# Substitutions in a nanobody designed against a GIY-YIG domain-containing protein

The target is a GIY-YIG domain-containing protein.

Target sequence: MNYTYILRCRDGSLYTGWTNNLEKRLACHNEGKGAKYTRARRPVELAYYETFQTKEEAMRREWEIKRMTRAGKILLIEKQWKSGKK

Starting nanobody, numbered sequentially: EVQLVESGGGVVQPGRSLRLSCAASGFTLSYFSMHWVRQAPGKGLEWIGNIGASGRTNYNPSLKSLVTISRDDSTNTLYLQMNSLRAEDTAIYYCARSLFSGPTYEYLNFLDSWGKGTLVTVSS

All structures and effects on binding described here come from computation, not from experiment.

## CDR1 and CDR2 at the target surface

The first mutant combines A53K in CDR2 with Y107N in CDR3. Binder A53 hydrogen-bonds through its backbone to target E45, while Y107 has no stable partner. The pair is computed to be strongly unfavorable, and the starting design remains the incumbent, the best so far. No reliable binding pose emerges. Lysine may be too long for this site, although the two substitutions cannot be separated.

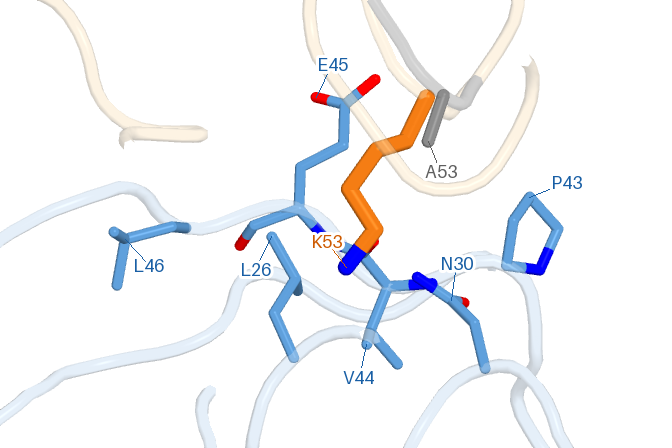
A53K laid onto the earlier pose, with the old side chain gray, the new one orange, and target L26, N30, P43, V44, E45 and L46 blue. Throughout, dashed lines are the polar contacts of just the one model drawn; some don't hold up in repeat predictions, and the text doesn't count them.

Y31N and R56K come next. In CDR1, Y31 rests against the helical target residues A27, N30 and E31, and its backbone hydrogen-bonds to N30; binder R56 makes no consistent contact. The result is a large predicted loss. The mutant cannot be placed with confidence, plausibly because asparagine lacks the ring that covers the helix, though R56K may contribute.

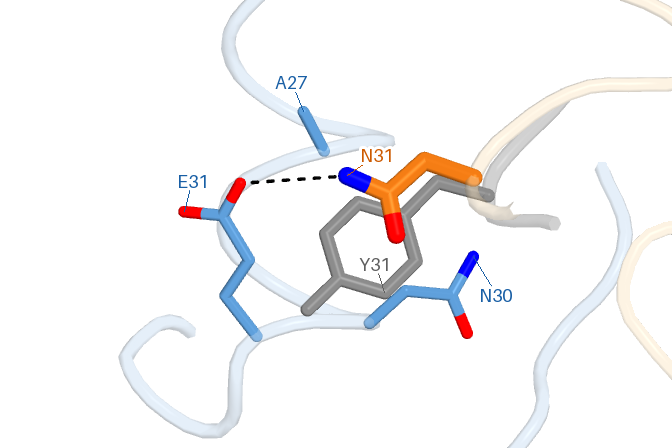
Y31N beside target A27, N30 and E31.

A53L alone alters the residue whose backbone bonds to target E45. This mutant is far less likely to bind, by the model, and has no dependable pose. Since uncharged leucine fares as poorly as the lysine-containing mutant, bulk at position 53 is the likelier problem.

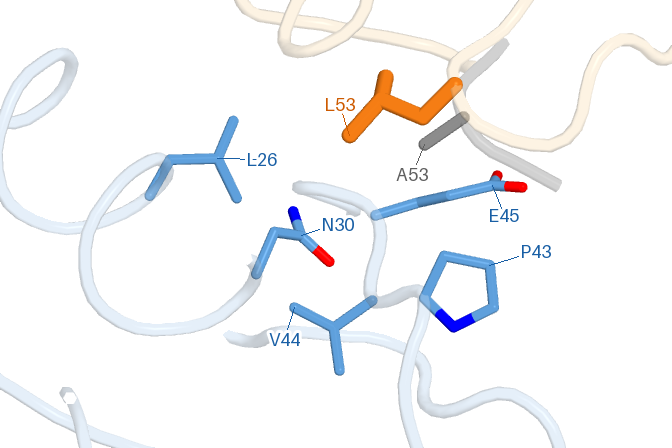
A53L among target L26, N30, P43, V44 and E45.

G52D and G102D replace two binder glycines that only graze target E45 and W81, respectively. Together they are computed to be unfavorable, and the pose becomes uncertain. An aspartate near E45 could be repelled, and either substitution could restrict a loop that relies on glycine's flexibility.

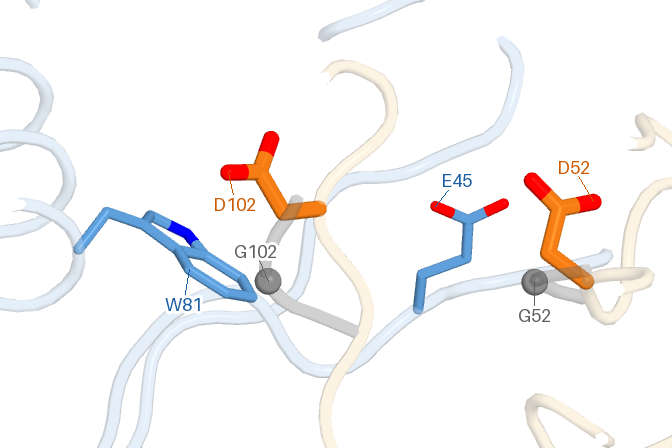
G52D and G102D with target E45 and W81.

## CDR3 and its neighboring loops

L99F changes a CDR3 leucine that lies against L22 and E23 of the target helix. A predicted loss follows, with no trustworthy pose to inspect. The larger, flat ring may fit this spot less well than a branched aliphatic side chain.

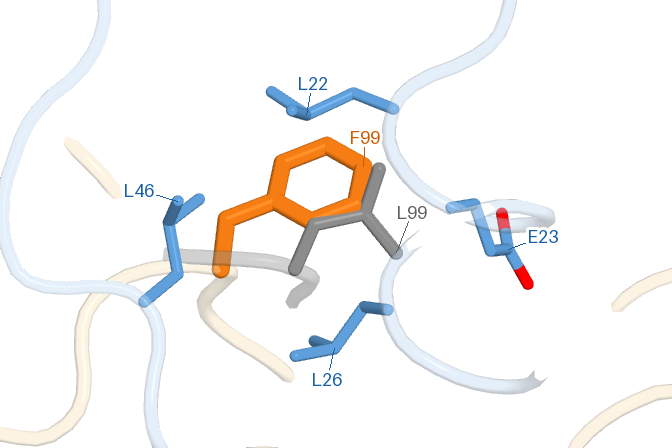
L99F near target L22, E23, L26 and L46.

Y107L replaces a CDR3 tyrosine that has no lasting contact with the target. The mutant is less likely to bind, by the model. Leucine finds no steady partner either, but binder F100 loses its packing against target Y49, while binder S101 gains a hydrogen bond to target E45. The effect may be indirect, through the shape of the loop.

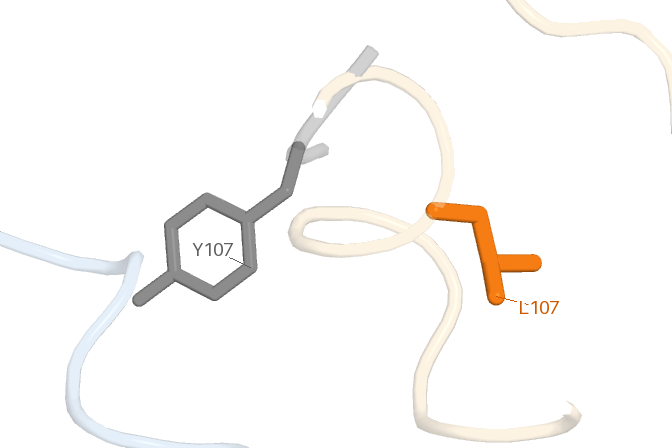
Y107L, with the old binder laid onto the new pose and no target residue near enough to draw.

Y31Q exchanges the CDR1 ring lying on target A27, N30 and E31 for an amide. It is computed to be strongly unfavorable and yields no credible pose. Here position 31 alone is responsible, which suggests that a flexible polar side chain is a poor substitute for a ring against this helix.

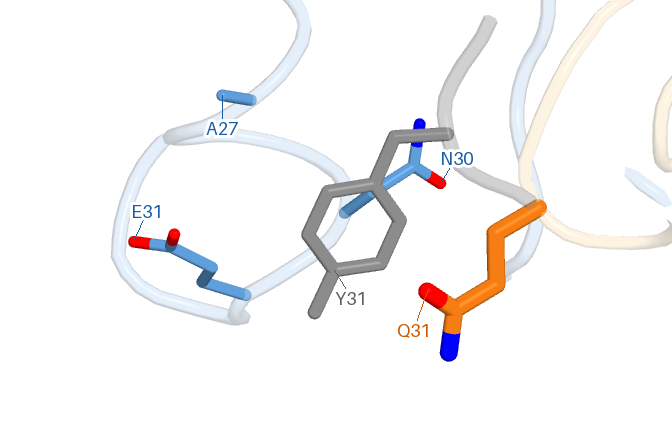
Y31Q facing target A27, N30 and E31.

S54Y enlarges a CDR2 serine that hydrogen-bonds to target E45 through both backbone and side chain. The outcome is a predicted loss. Tyrosine bonds to the backbone of target R8, C9, R10 and P43 and leans on R10, P43 and E45. However, binder F32 leaves target L26, binder L99 leaves target L22, and binder A53 loses its bond to E45. Accommodating the ring appears to cost more elsewhere than it earns locally.

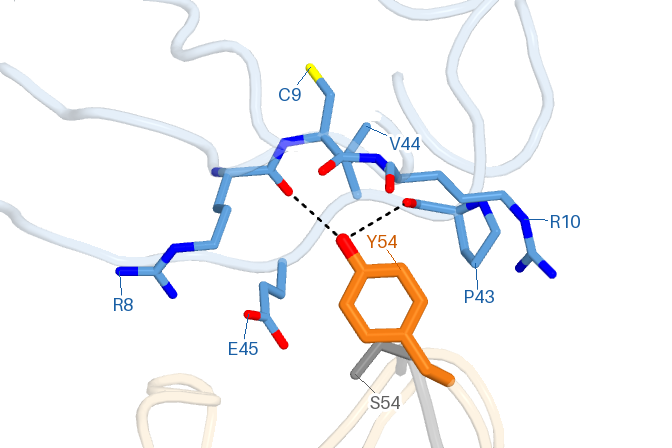
S54Y with target R8, C9, R10, P43, V44 and E45.

Y31G and Y107N remove two binder tyrosines, the first seated on target A27, N30 and E31, the second without a regular partner. The combination is computed to be unfavorable. G31 merely brushes target L26, binder F32 and F100 lose their packing on target L26 and L46, respectively, and binder R56 approaches the like-charged target R8. Lost packing probably matters, but the contacts do not explain why this mutant suffers less than those with an amide at position 31.

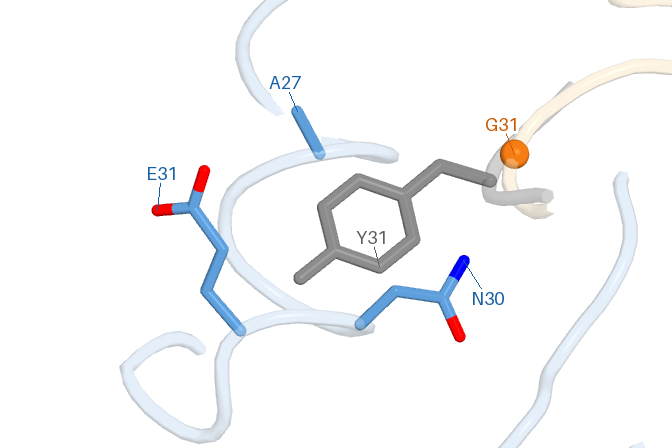
Y31G opposite target A27, N30 and E31.

E106Y replaces a CDR3 glutamate that just reaches target G84. It brings a predicted gain, and the mutant becomes the incumbent. The tyrosine forms no persistent contact, so direct packing does not account for the result; removing a negative charge or altering the loop's conformation might.

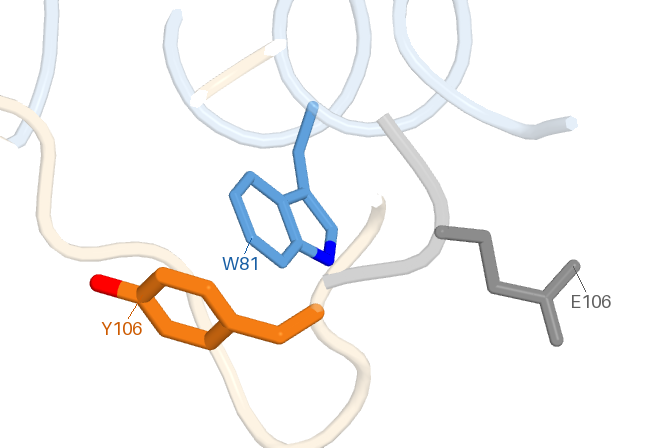
E106Y near target W81, with the old binder laid onto the new pose.

## Around the target strand at E45

A53W, G102D and P103I are made together. Binder A53 has its backbone bond to target E45, while G102 skims target W81 and P103 rests on it. The mutant is much less likely to bind, by the model, and its pose is unresolved. Tryptophan fits the pattern of poorly tolerated bulk at position 53, but replacing a glycine and a proline could also reshape CDR3.

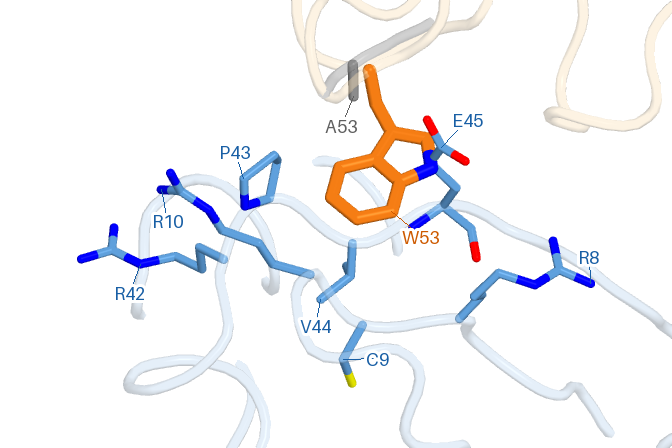
A53W laid onto the earlier pose, with target R8, C9, R10, R42, P43, V44 and E45.

S54T adds a methyl group to a serine that, in this incumbent, bonds to target E45 only through its backbone. The substitution is computed to be unfavorable. Threonine keeps that bond and adds a side-chain hydrogen bond and packing with E45, so the contacts leave the loss unexplained. Taken with S54Y, it suggests little tolerance for anything larger than serine.

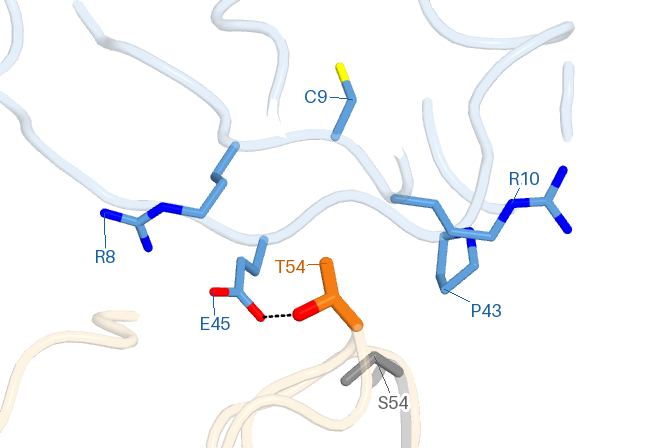
S54T alongside target R8, C9, R10, P43 and E45.

S101A and F110G trim two CDR3 side chains. S101 touches target E45 and shares a backbone-to-backbone hydrogen bond with target L46, whereas F110 has no settled contact in the incumbent. The prediction is essentially unchanged, and neither substitution is kept. Alanine gives up the E45 packing but preserves the L46 bond, suggesting that the main chain does most of the work at position 101.

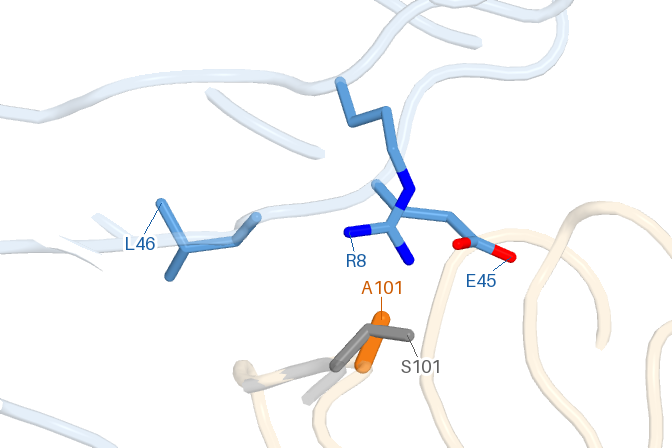
S101A with target R8, E45 and L46.

G52R puts a long, positive side chain in place of the CDR2 glycine that scarcely meets target E45. It is computed to be favorable and joins E106Y in the incumbent. Arginine lies along E45 and forms a salt bridge with it, and binder L99 gains packing on target L46. These gains apparently outweigh the nearby positive charge of target R8 and the loss of the backbone bond from binder A53. Charge complementarity would also fit the earlier loss with aspartate here.

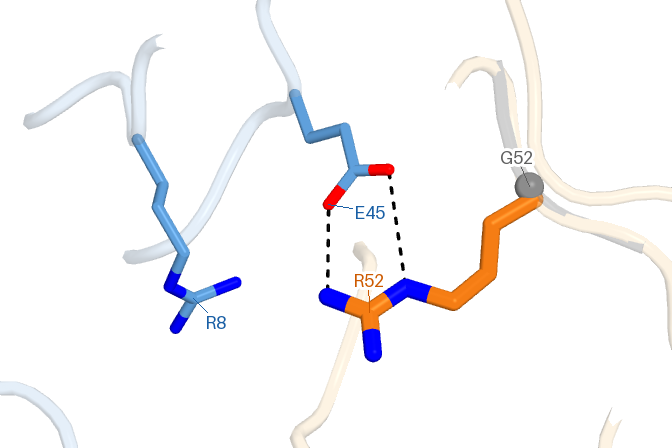
G52R with target R8 and E45.

## The target patches around W81 and A27

F100L and G102Y both fall in CDR3. F100 contacts target L46, A47 and W81, and G102 lightly touches W81. The mutant is more likely to bind, by the model, and both substitutions pass into the incumbent. L100 spans target strand residues L46, A47, Y48 and Y49, while Y102 covers the helical I77 and W81. Binder P103 leaves W81, and binder S54 loses its backbone bond to target E45. Either new hydrophobic contact could underlie the gain.

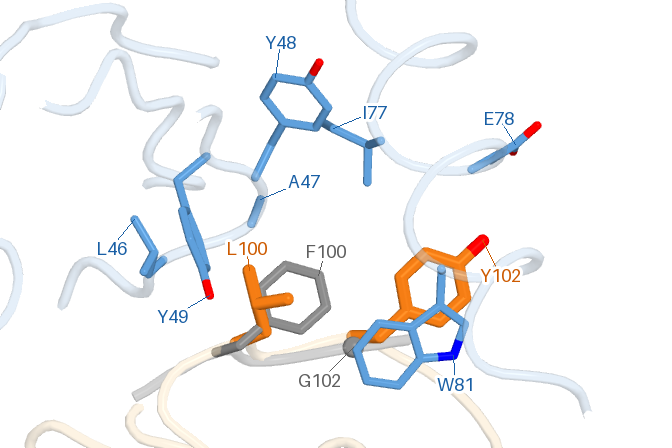
F100L and G102Y among target L46, A47, Y48, Y49, I77, E78 and W81.

Y102G then removes the ring that lies on target I77 and W81. The change is computed to be about neutral, so the incumbent retains Y102. Glycine makes only glancing contact with target R8 and W81. Because this mutant still carries L100, the preceding gain probably comes mostly from leucine's fit along the strand.

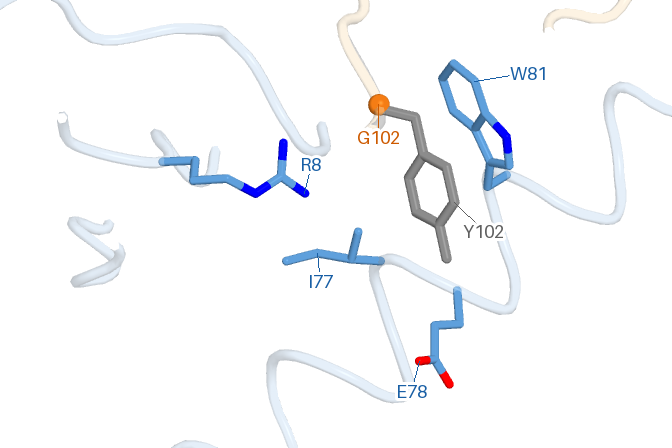
Y102G near target R8, I77, E78 and W81.

Y102G is next combined with Y106E and Y107L. In the incumbent, Y102 sits on target I77 and W81, Y106 grazes W81, and Y107 now lies against target W81, G84 and K85. The three give a predicted loss. G102 hardly reaches W81, E106 has no stable partner, L107 keeps only W81, and binder N109 loses its packing on target G84. Since Y102G alone is neutral, the other substitutions are the likelier causes, in line with the earlier single mutants at 106 and 107.

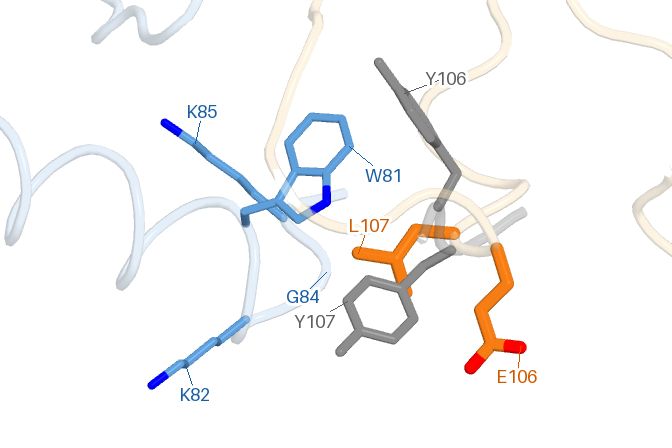
Y107L and Y106E with target W81, K82, G84 and K85.

Y31H, Y102F and N109D involve both patches. Binder Y31 lies on target A27, N30 and E31, Y102 on target I77 and W81, and N109 on target G84, whose backbone it hydrogen-bonds. The set is computed to be favorable and becomes the incumbent. H31 retains A27 and N30, F102 retains W81, and D109 touches G84 without the hydrogen bond. Elsewhere, binder S54 bonds to target E45 through backbone and side chain, and binder L100 reaches target Q80. The benefit may come from better overall seating, and no single substitution can be credited.

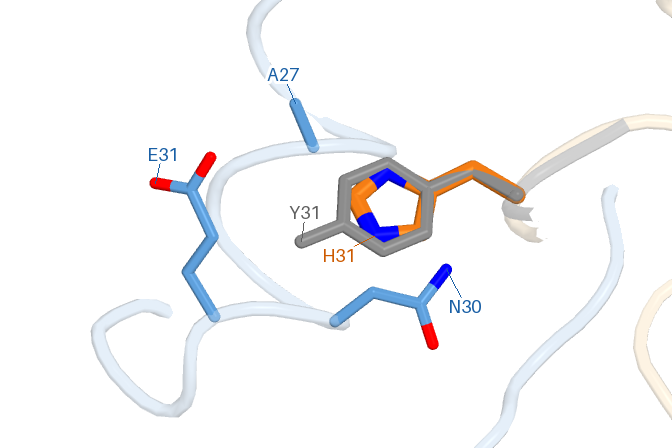
Y31H against target A27, N30 and E31.

## The interface as a whole

The best design carries Y31H, G52R, F100L, G102F, E106Y and N109D. By the model, it is far more likely to bind than the starting nanobody, and its interface is predicted with confidence.

Its sequence is: EVQLVESGGGVVQPGRSLRLSCAASGFTLSHFSMHWVRQAPGKGLEWIGNIRASGRTNYNPSLKSLVTISRDDSTNTLYLQMNSLRAEDTAIYYCARSLLSFPTYYYLDFLDSWGKGTLVTVSS

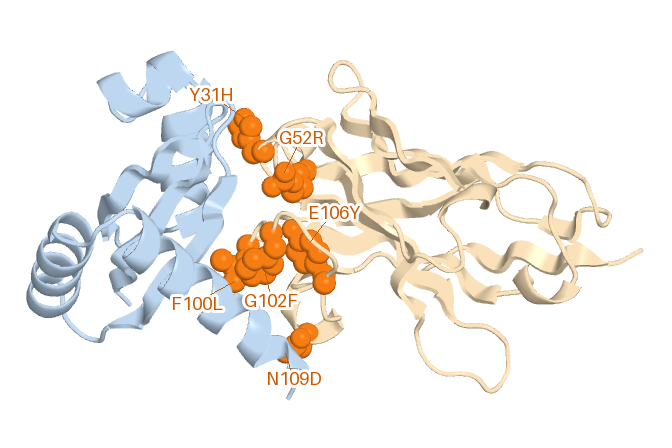
The whole final complex, with the target pale blue, the binder pale orange, and side chains that differ from the start as orange spheres.

The predictions favor a binder that grips the target strand from E45 to Y49. Around target E45, they favor arginine at binder position 52 for a salt bridge, with a small alanine at 53 and a hydrogen-bonding serine at 54. Along the strand, leucine appears preferable to phenylalanine at both 99 and 100. Binder position 101 supplies a backbone bond to target L46, which either serine or alanine can make.

On the helix spanning target L22 to E31, the favored designs keep a ring, tyrosine or histidine, at binder position 31. They also retain F32 against target E23 and L26 and the salt bridge from R97 to E23, although neither binder residue is varied. Near target W81 and G84, the predictions favor tyrosine at binder position 107 and, for less clear reasons, at 106. Binder F102, T104, Y105, D109 and F110 add to this patch, though the rings at 102 and 110 seem dispensable where their removal is tested.

The predictions argue against bulk at binder positions 53 and 54, amides or glycine at 31, glutamate at 106, and probably an acidic residue facing target E45. They also caution against judging a substitution by its own new contacts, since these can come at the expense of packing in other loops.